Designing a minibinder against a JmjC domain-containing protein

Our target is a JmjC domain-containing protein from Sclerotinia nivalis.

Here is the target sequence: MHYWMEREIYTFTRILLTHALPGSISGWHMNNMGYVTVVLIQGNPGDFKLWPTAETGHLDKERQKEIWLDFGRSGAGWCPPLDVKIMVYELQSGDIMLMMPGAIHTPMTPTPCLLFGMTRP

And here is the starting binder: SKLDEINAFVFHVRVEDGKRIITFEDLEFEIDIDEDFYDEDIEDELLREMISIVVDFLKEADKFLNQ

A model of the two together, with the target as the first chain:
């Protein structure tokens, strides 16, 4: 479902605060469909987080749906198909990542950093 | 342009001369988290909505982190 929520006065329903240990890696995962996720990275100068994201916007909608279904069946073992573009974002202190609903991503934490995030329908 | 349906966007927030500035790519937007974001010069509807979401997020983050 391609859902751009109209703004409502009650905008955020989940608060996430995490402190990731160095070297931790999340597997590929997707936040709840229908929710936008916004995260803020905070750390010391030189601290950073890597944020590989699967991008499928260059593919037609039928192929995008196939990829979402394949991810749902595969779970933690998902291997991005060759036609999926992997964008690796480097997030430093003060960077904000906004993820659209259904974005498949796998954050990596090479240095310690604090993540503050919220989700919004 | 057409909305990318599965995508991620990176913004940066900084304080300069007591003002908060959000940057996206080569663009900068001065914001006041105590007011609703409004900038008629932004013609891209998706970008305008994304900045509005980021501003709302910063407002909530400020309340949470400063309590």
């Amino acid at each position: 479902m391609h859902y751009w929520m109209e703004r409502e006065i009650y905008t955020f329903t989940r608060i996430l605060l995490t402190h990731a240990l160095p070297g931790s890696i999340s597997g590929w995962h997707m936040n709840n469909m229908g929710y936008v996720t916004v995260v803020l990275i905070q750390g010391n100068p030189g601290d950073f987080k890597l944020w590989p994201t699967a991008e499928t916007g260059h593919l037609d909608k039928e192929r995008q749906k196939e990829i979402w279904l394949d991810f749902g069946r595969s779970g933690a073992g998902w291997c991005p198909p060759l036609d999926v573009k992997i964008m690796v974002y480097e997030l430093q202190s003060g960077d904000i990542m906004l993820m659209m609903p259904g974005a498949i991503h796998t954050p990596m934490t090479p240095t310690p950093c604090l993540l503050f995030g919220m989700t919004r329908p | 342009s057409k909305l990318d349906e599965i995508n991620a966007f990176v913004f940066h927030v900084r304080v300069e001369d007591g003002k908060r500035i959000i940057t996206f790519e080569d663009l900068e937007f001065e914001i006041d988290i105590d007011e609703d974001f409004y900038d008629e010069d932004i013609e891209d509807e998706l970008l305008r909505e994304m900045i509005s979401i980021v501003v709302d997020f910063l407002k909530e983050a400020d309340k949470f982190l400063n309590q």

Every structure and every binding outcome we discuss is a computational prediction, not a measurement.

We begin by changing the binder's glutamate 5 to threonine and valine 10 to phenylalanine. This candidate is predicted to bind the target worse than the starting design, which remains the current lead. Val10, on the binder's first strand, lies against target Tyr89, Leu91, Asp95 and Met97. Phenylalanine loses Asp95, and binder Ala8 loses Tyr89. The ring may be too bulky, but loop residue Thr5, which grazes target Glu55, could share the blame.

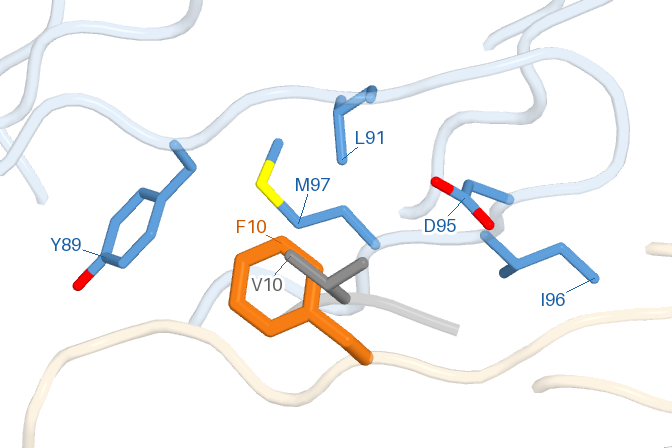
Valine 10 to phenylalanine, with the old side chain gray, the new one orange and target residues, including Tyr89, Leu91 and Met97, blue. These views use one predicted model apiece and draw its polar contacts as dashes; some don't hold up in repeat predictions, and the text doesn't count them.

Next come alanine 8 to tryptophan and alanine 61 to threonine. Predicted affinity falls sharply. On the strand, Trp8 keeps alanine's contacts with target Tyr89 and Met97 and adds Trp51, Thr53, Met99 and Ala103. On the helix, Thr61 gives up target Phe116 and only brushes Met118. Either larger side chain might strain the fit; extra contacts are no guarantee of improvement.

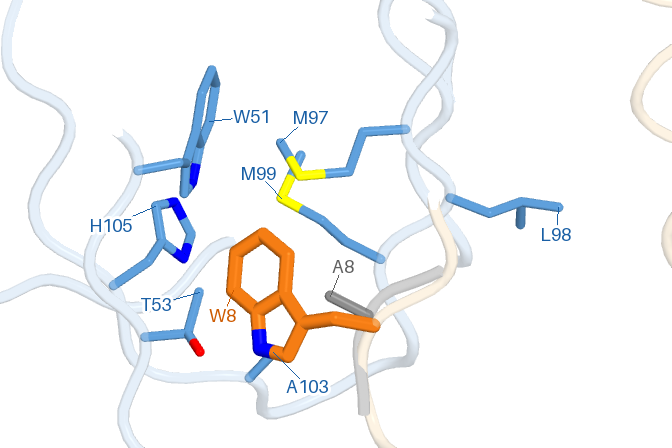
Alanine 8 to tryptophan, near target Trp51, Thr53, Met97 and Met99.

Now take glutamate 60 to tryptophan. Set against the current lead, it is predicted to be an equivalent binder. This helix position trades target Phe12 and Met118 for Phe116, apparently an even exchange, and we keep glutamate.

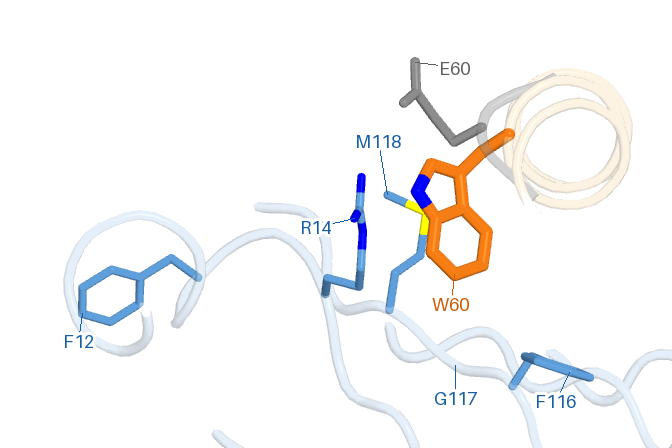
Glutamate 60 to tryptophan, near target Phe12, Phe116 and Met118.

We pair glutamate 5 to alanine with phenylalanine 64 to tryptophan. The candidate is expected to bind about equally well. Ala5 meets target Gly57, while Trp64, late in the helix, retains Ile15 and Phe116 and reaches Arg7. Either aromatic ring seems to cover this patch, and neither mutation is kept.

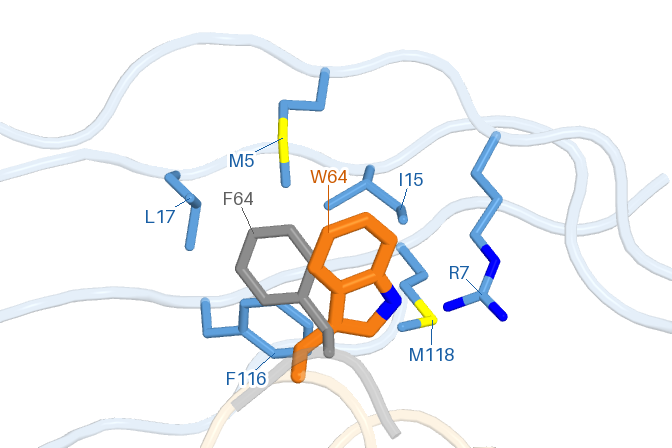
Phenylalanine 64 to tryptophan, near target Arg7, Ile15 and Phe116.

With glutamate 5 to methionine, predicted affinity stays level. Glutamate has no persistent contact here, whereas methionine rests against target Gly57 and His58. Simply touching that loop appears to add little, so the current lead stands.

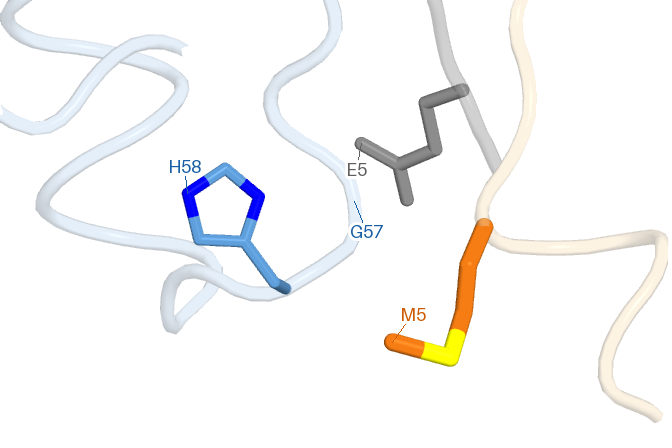
Glutamate 5 to methionine beside target Gly57 and His58, with the old binder laid onto the new pose.

Now consider asparagine 7 to aspartate. This candidate is predicted to be a stronger binder, and it becomes the current lead. Asn7, just before the strand, makes a backbone hydrogen bond with target Met100. Aspartate keeps it, bonds through its own backbone to target Glu55, and gains a hydrogen bond to the backbone of Thr56. Binder Glu5 also settles against target His58. A carboxylate is a good acceptor for backbone amides, so it plausibly anchors the two loops together despite the negative Glu55 nearby.

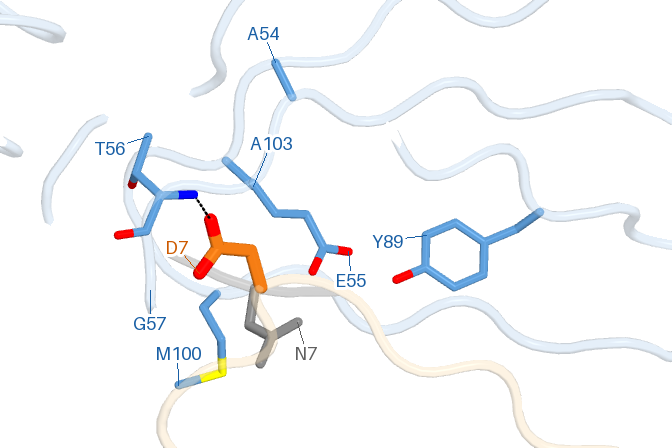
Asparagine 7 to aspartate, near target Glu55, Thr56, Gly57 and Met100.

We turn to aspartate 41 to glycine. It is predicted to bind about as well as the current lead. Neither residue in this binder loop holds a contact with the target, and aspartate stays.

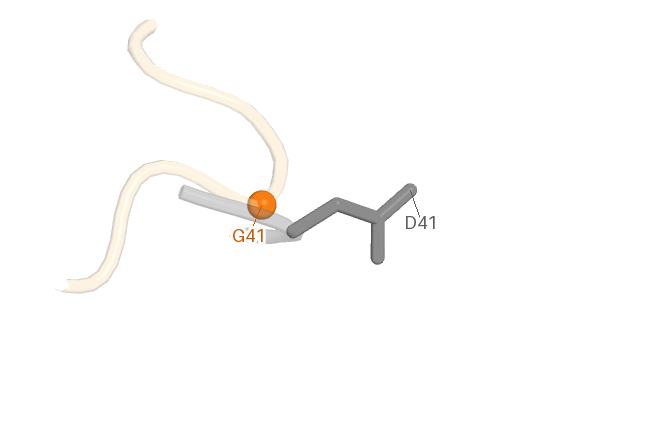
Aspartate 41 to glycine, with no target residue close enough to draw.

For glutamate 5 to isoleucine, predicted affinity falls. In the current lead, Glu5 leans on target Gly57 and His58. Isoleucine only skims Gly57 and Met100, and binder Asp7 loses its bond to Glu55. Branching close to the backbone may distort this loop, which would also fit the earlier threonine candidate.

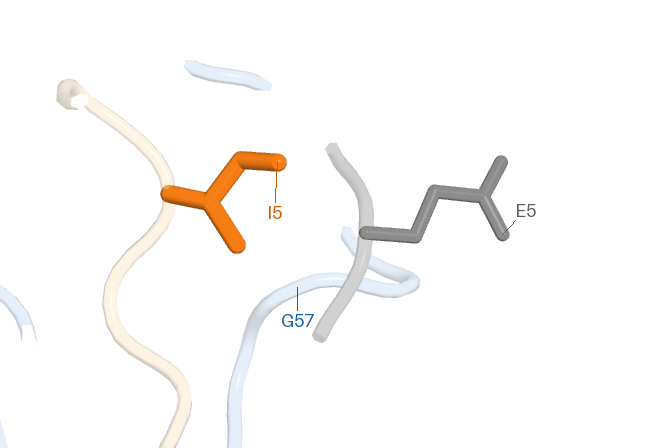
Glutamate 5 to isoleucine beside target Gly57, with the old binder laid onto the new pose.

Next we combine aspartate 4 to proline and aspartate 7 to valine. This is modelled as a weaker binder. Position 4 loses only a faint touch on target Gly57. Val7 keeps the Met100 backbone bond and meets target Ala103, but the bonds to Glu55 and Thr56 disappear, as does binder Ala8's bond to Tyr89. Losing that polar network is the likely cost, though proline may contribute.

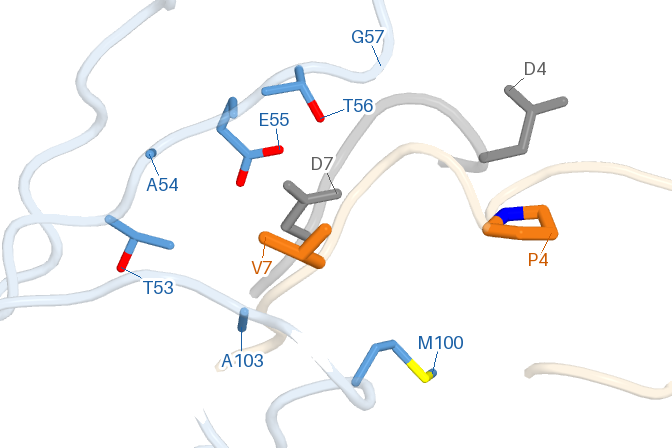
Aspartate 7 to valine and aspartate 4 to proline, near target Glu55, Thr56, Met100 and Ala103.

Now we try glutamate 5 to lysine with isoleucine 6 to arginine. This candidate is predicted to bind better, and it becomes the current lead, with Asp7 carried along. Position 5 exchanges its packing against target Gly57 and His58 for a backbone hydrogen bond with His58. Arg6, like isoleucine, only grazes target Glu55, Tyr89 and Met100. The new bond may help, as may a more positive loop near Glu55, but we cannot credit either mutation alone.

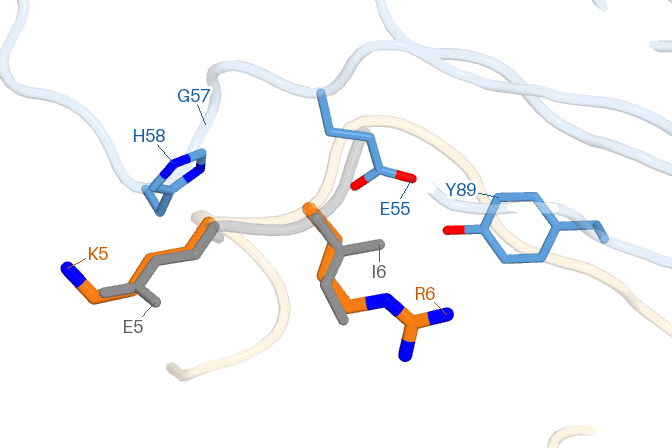
Glutamate 5 to lysine and isoleucine 6 to arginine, near target Glu55, Gly57, His58 and Tyr89.

With aspartate 4 to glutamate, expected affinity is unchanged. Both acids make only glancing contact with target Gly57, so the extra length seems to find no use, and we keep aspartate.

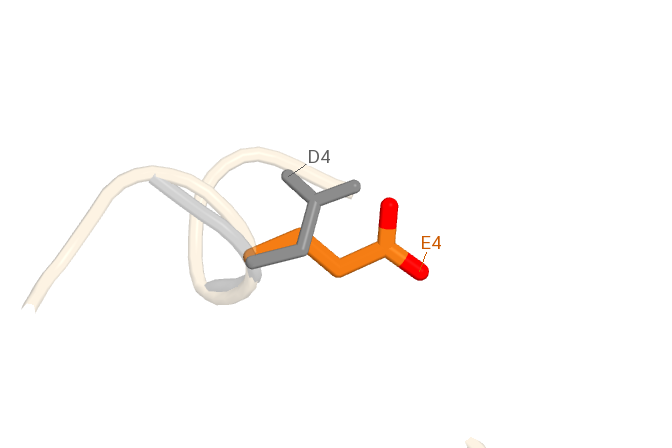
Aspartate 4 to glutamate, with no target residue close enough to draw.

Isoleucine 33 to leucine is predicted to give an equivalent binder. This conservative loop mutation makes no lasting target contact before or after. Binder Phe57 picks up target Phe12, without evident benefit, and the current lead stands.

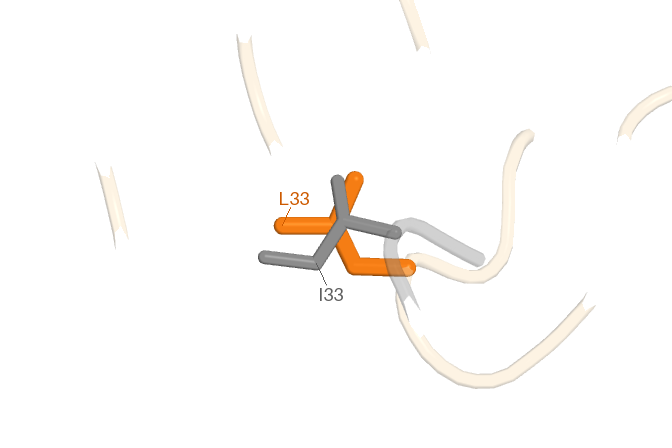
Isoleucine 33 to leucine, with no target residue close enough to draw.

Next are lysine 5 to glutamate and leucine 27 to glutamate. The candidate is expected to bind about equally well and is not adopted. Position 27, on the third strand, stays clear of the target. Notice that Glu5 keeps the backbone bond with target His58. That bond does not require lysine, which hints that Arg6 mattered in the earlier gain.

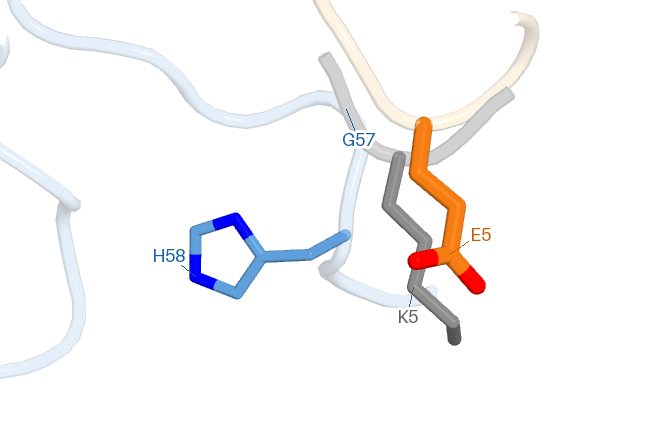
Lysine 5 to glutamate, beside target Gly57 and His58.

We revisit aspartate 41 to glycine, now on the lead carrying Lys5 and Arg6. Predicted affinity again stays level. The position still sits away from the interface, and we retain aspartate.

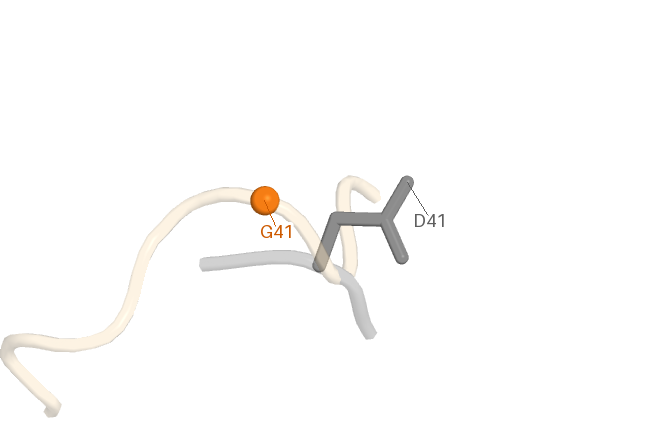
Aspartate 41 to glycine, again with no target residue in drawing range.

Glutamate 60 to valine is modelled as an equivalent binder. The shorter side chain keeps target Met118 and lets go of Phe12. Glutamate stays, but with tryptophan also tolerated, this helix position looks undemanding.

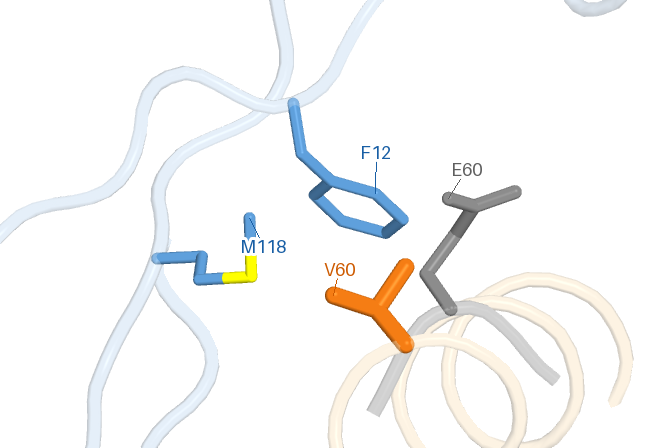
Glutamate 60 to valine, near target Phe12 and Met118.

Now take arginine 6 to lysine. It is predicted to bind about the same, so arginine remains. Lysine replaces arginine's fleeting contacts with a hydrogen bond to target Tyr89. Both residues are long and positive, which may matter more than that particular bond.

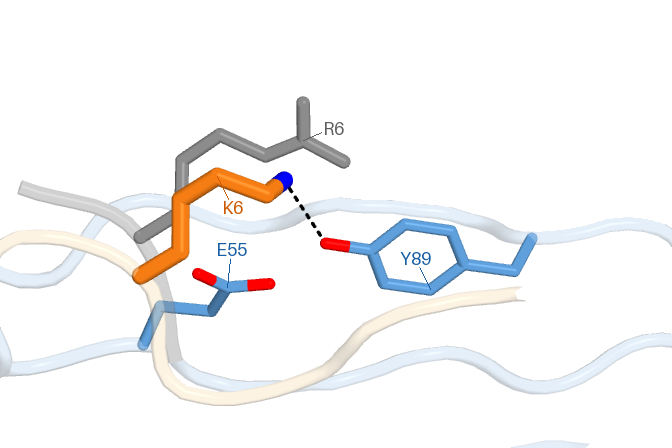
Arginine 6 to lysine, near target Glu55 and Tyr89.

We combine phenylalanine 9 to leucine with aspartate 56 to asparagine. Predicted affinity falls. On the strand, Leu9 preserves the backbone bond with target Leu98 but loses the ring's contact with Met100. Nearby, binder Asp7 loses its bond to target Glu55, and Ala8 loses its bond to Tyr89 and its contact with Met97. On the helix, neutral Asn56 gives up a salt bridge with target Arg120. Either mutation could be responsible.

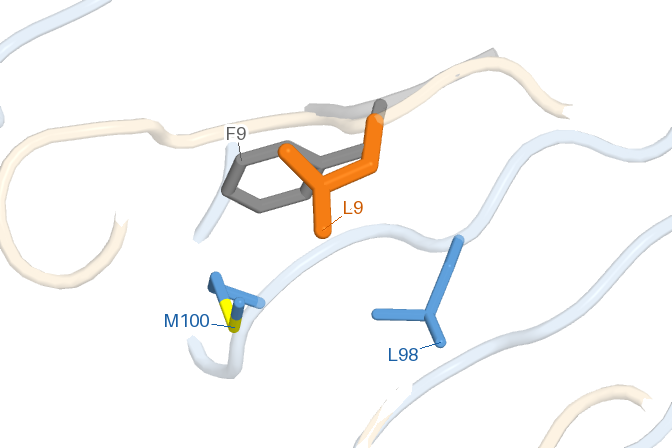
Phenylalanine 9 to leucine, beside target Leu98 and Met100.

Then we have lysine 5 to arginine with aspartate 56 to valine. This is predicted to be an equivalent binder, and the current lead stands. Arg5 retains the backbone bond with target His58 and adds a second hydrogen bond and some packing there. Val56 trades the Arg120 salt bridge for contact with target Phe12. So the bridge seems dispensable, pointing to Leu9 in the previous candidate, although these new contacts could be compensating.

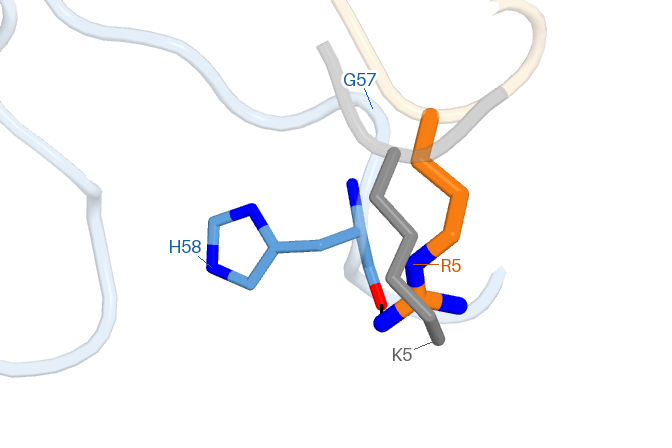
Lysine 5 to arginine, beside target Gly57 and His58.

The best design overall carries glutamate 5 to lysine, isoleucine 6 to arginine and asparagine 7 to aspartate. It is predicted to bind better than the start, with a confidently modelled interface.

Here is its sequence: SKLDKRDAFVFHVRVEDGKRIITFEDLEFEIDIDEDFYDEDIEDELLREMISIVVDFLKEADKFLNQ

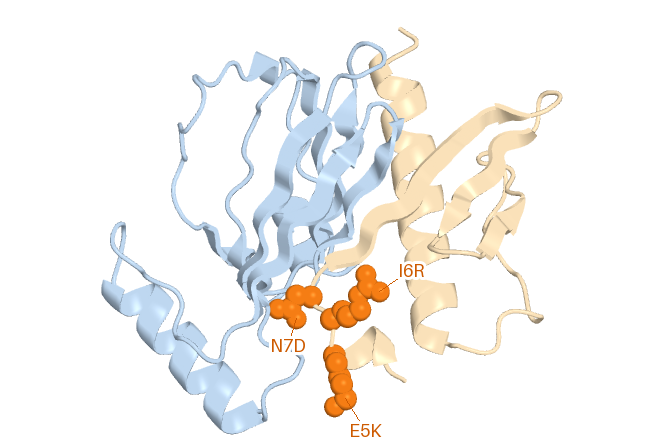
The final complex, with the target pale blue, the binder pale orange and the side chains that differ from the start as orange spheres.

So what does this target want? The predictions favor a binder strand that pairs with target Ile96 and Leu98 through the backbones of Phe11 and Phe9. They favor keeping small Ala8 and compact Val10 against target Tyr89 and Met97, and an aromatic ring at 9 over Met100. On the helix, the models consistently use hydrophobic Met50, Ile53, Val54, Phe57 and Leu58 to cover the target surface around Ile96, Leu98 and Val38 to Leu40, though these were never varied. Position 64 accepts either large aromatic tried, while 56 and 60 appear more permissive.

The predicted gains come from the loop before the strand: aspartate at 7 to engage the target's Glu55 to Gly57 loop, probably a long positive residue at 6, and a residue at 5 whose backbone can bond with target His58. The predictions argue against isoleucine at 5 and, less firmly because these came in paired mutations, against threonine at 5 or 61, proline at 4, valine at 7, leucine at 9, and bulky rings at 8 or 10.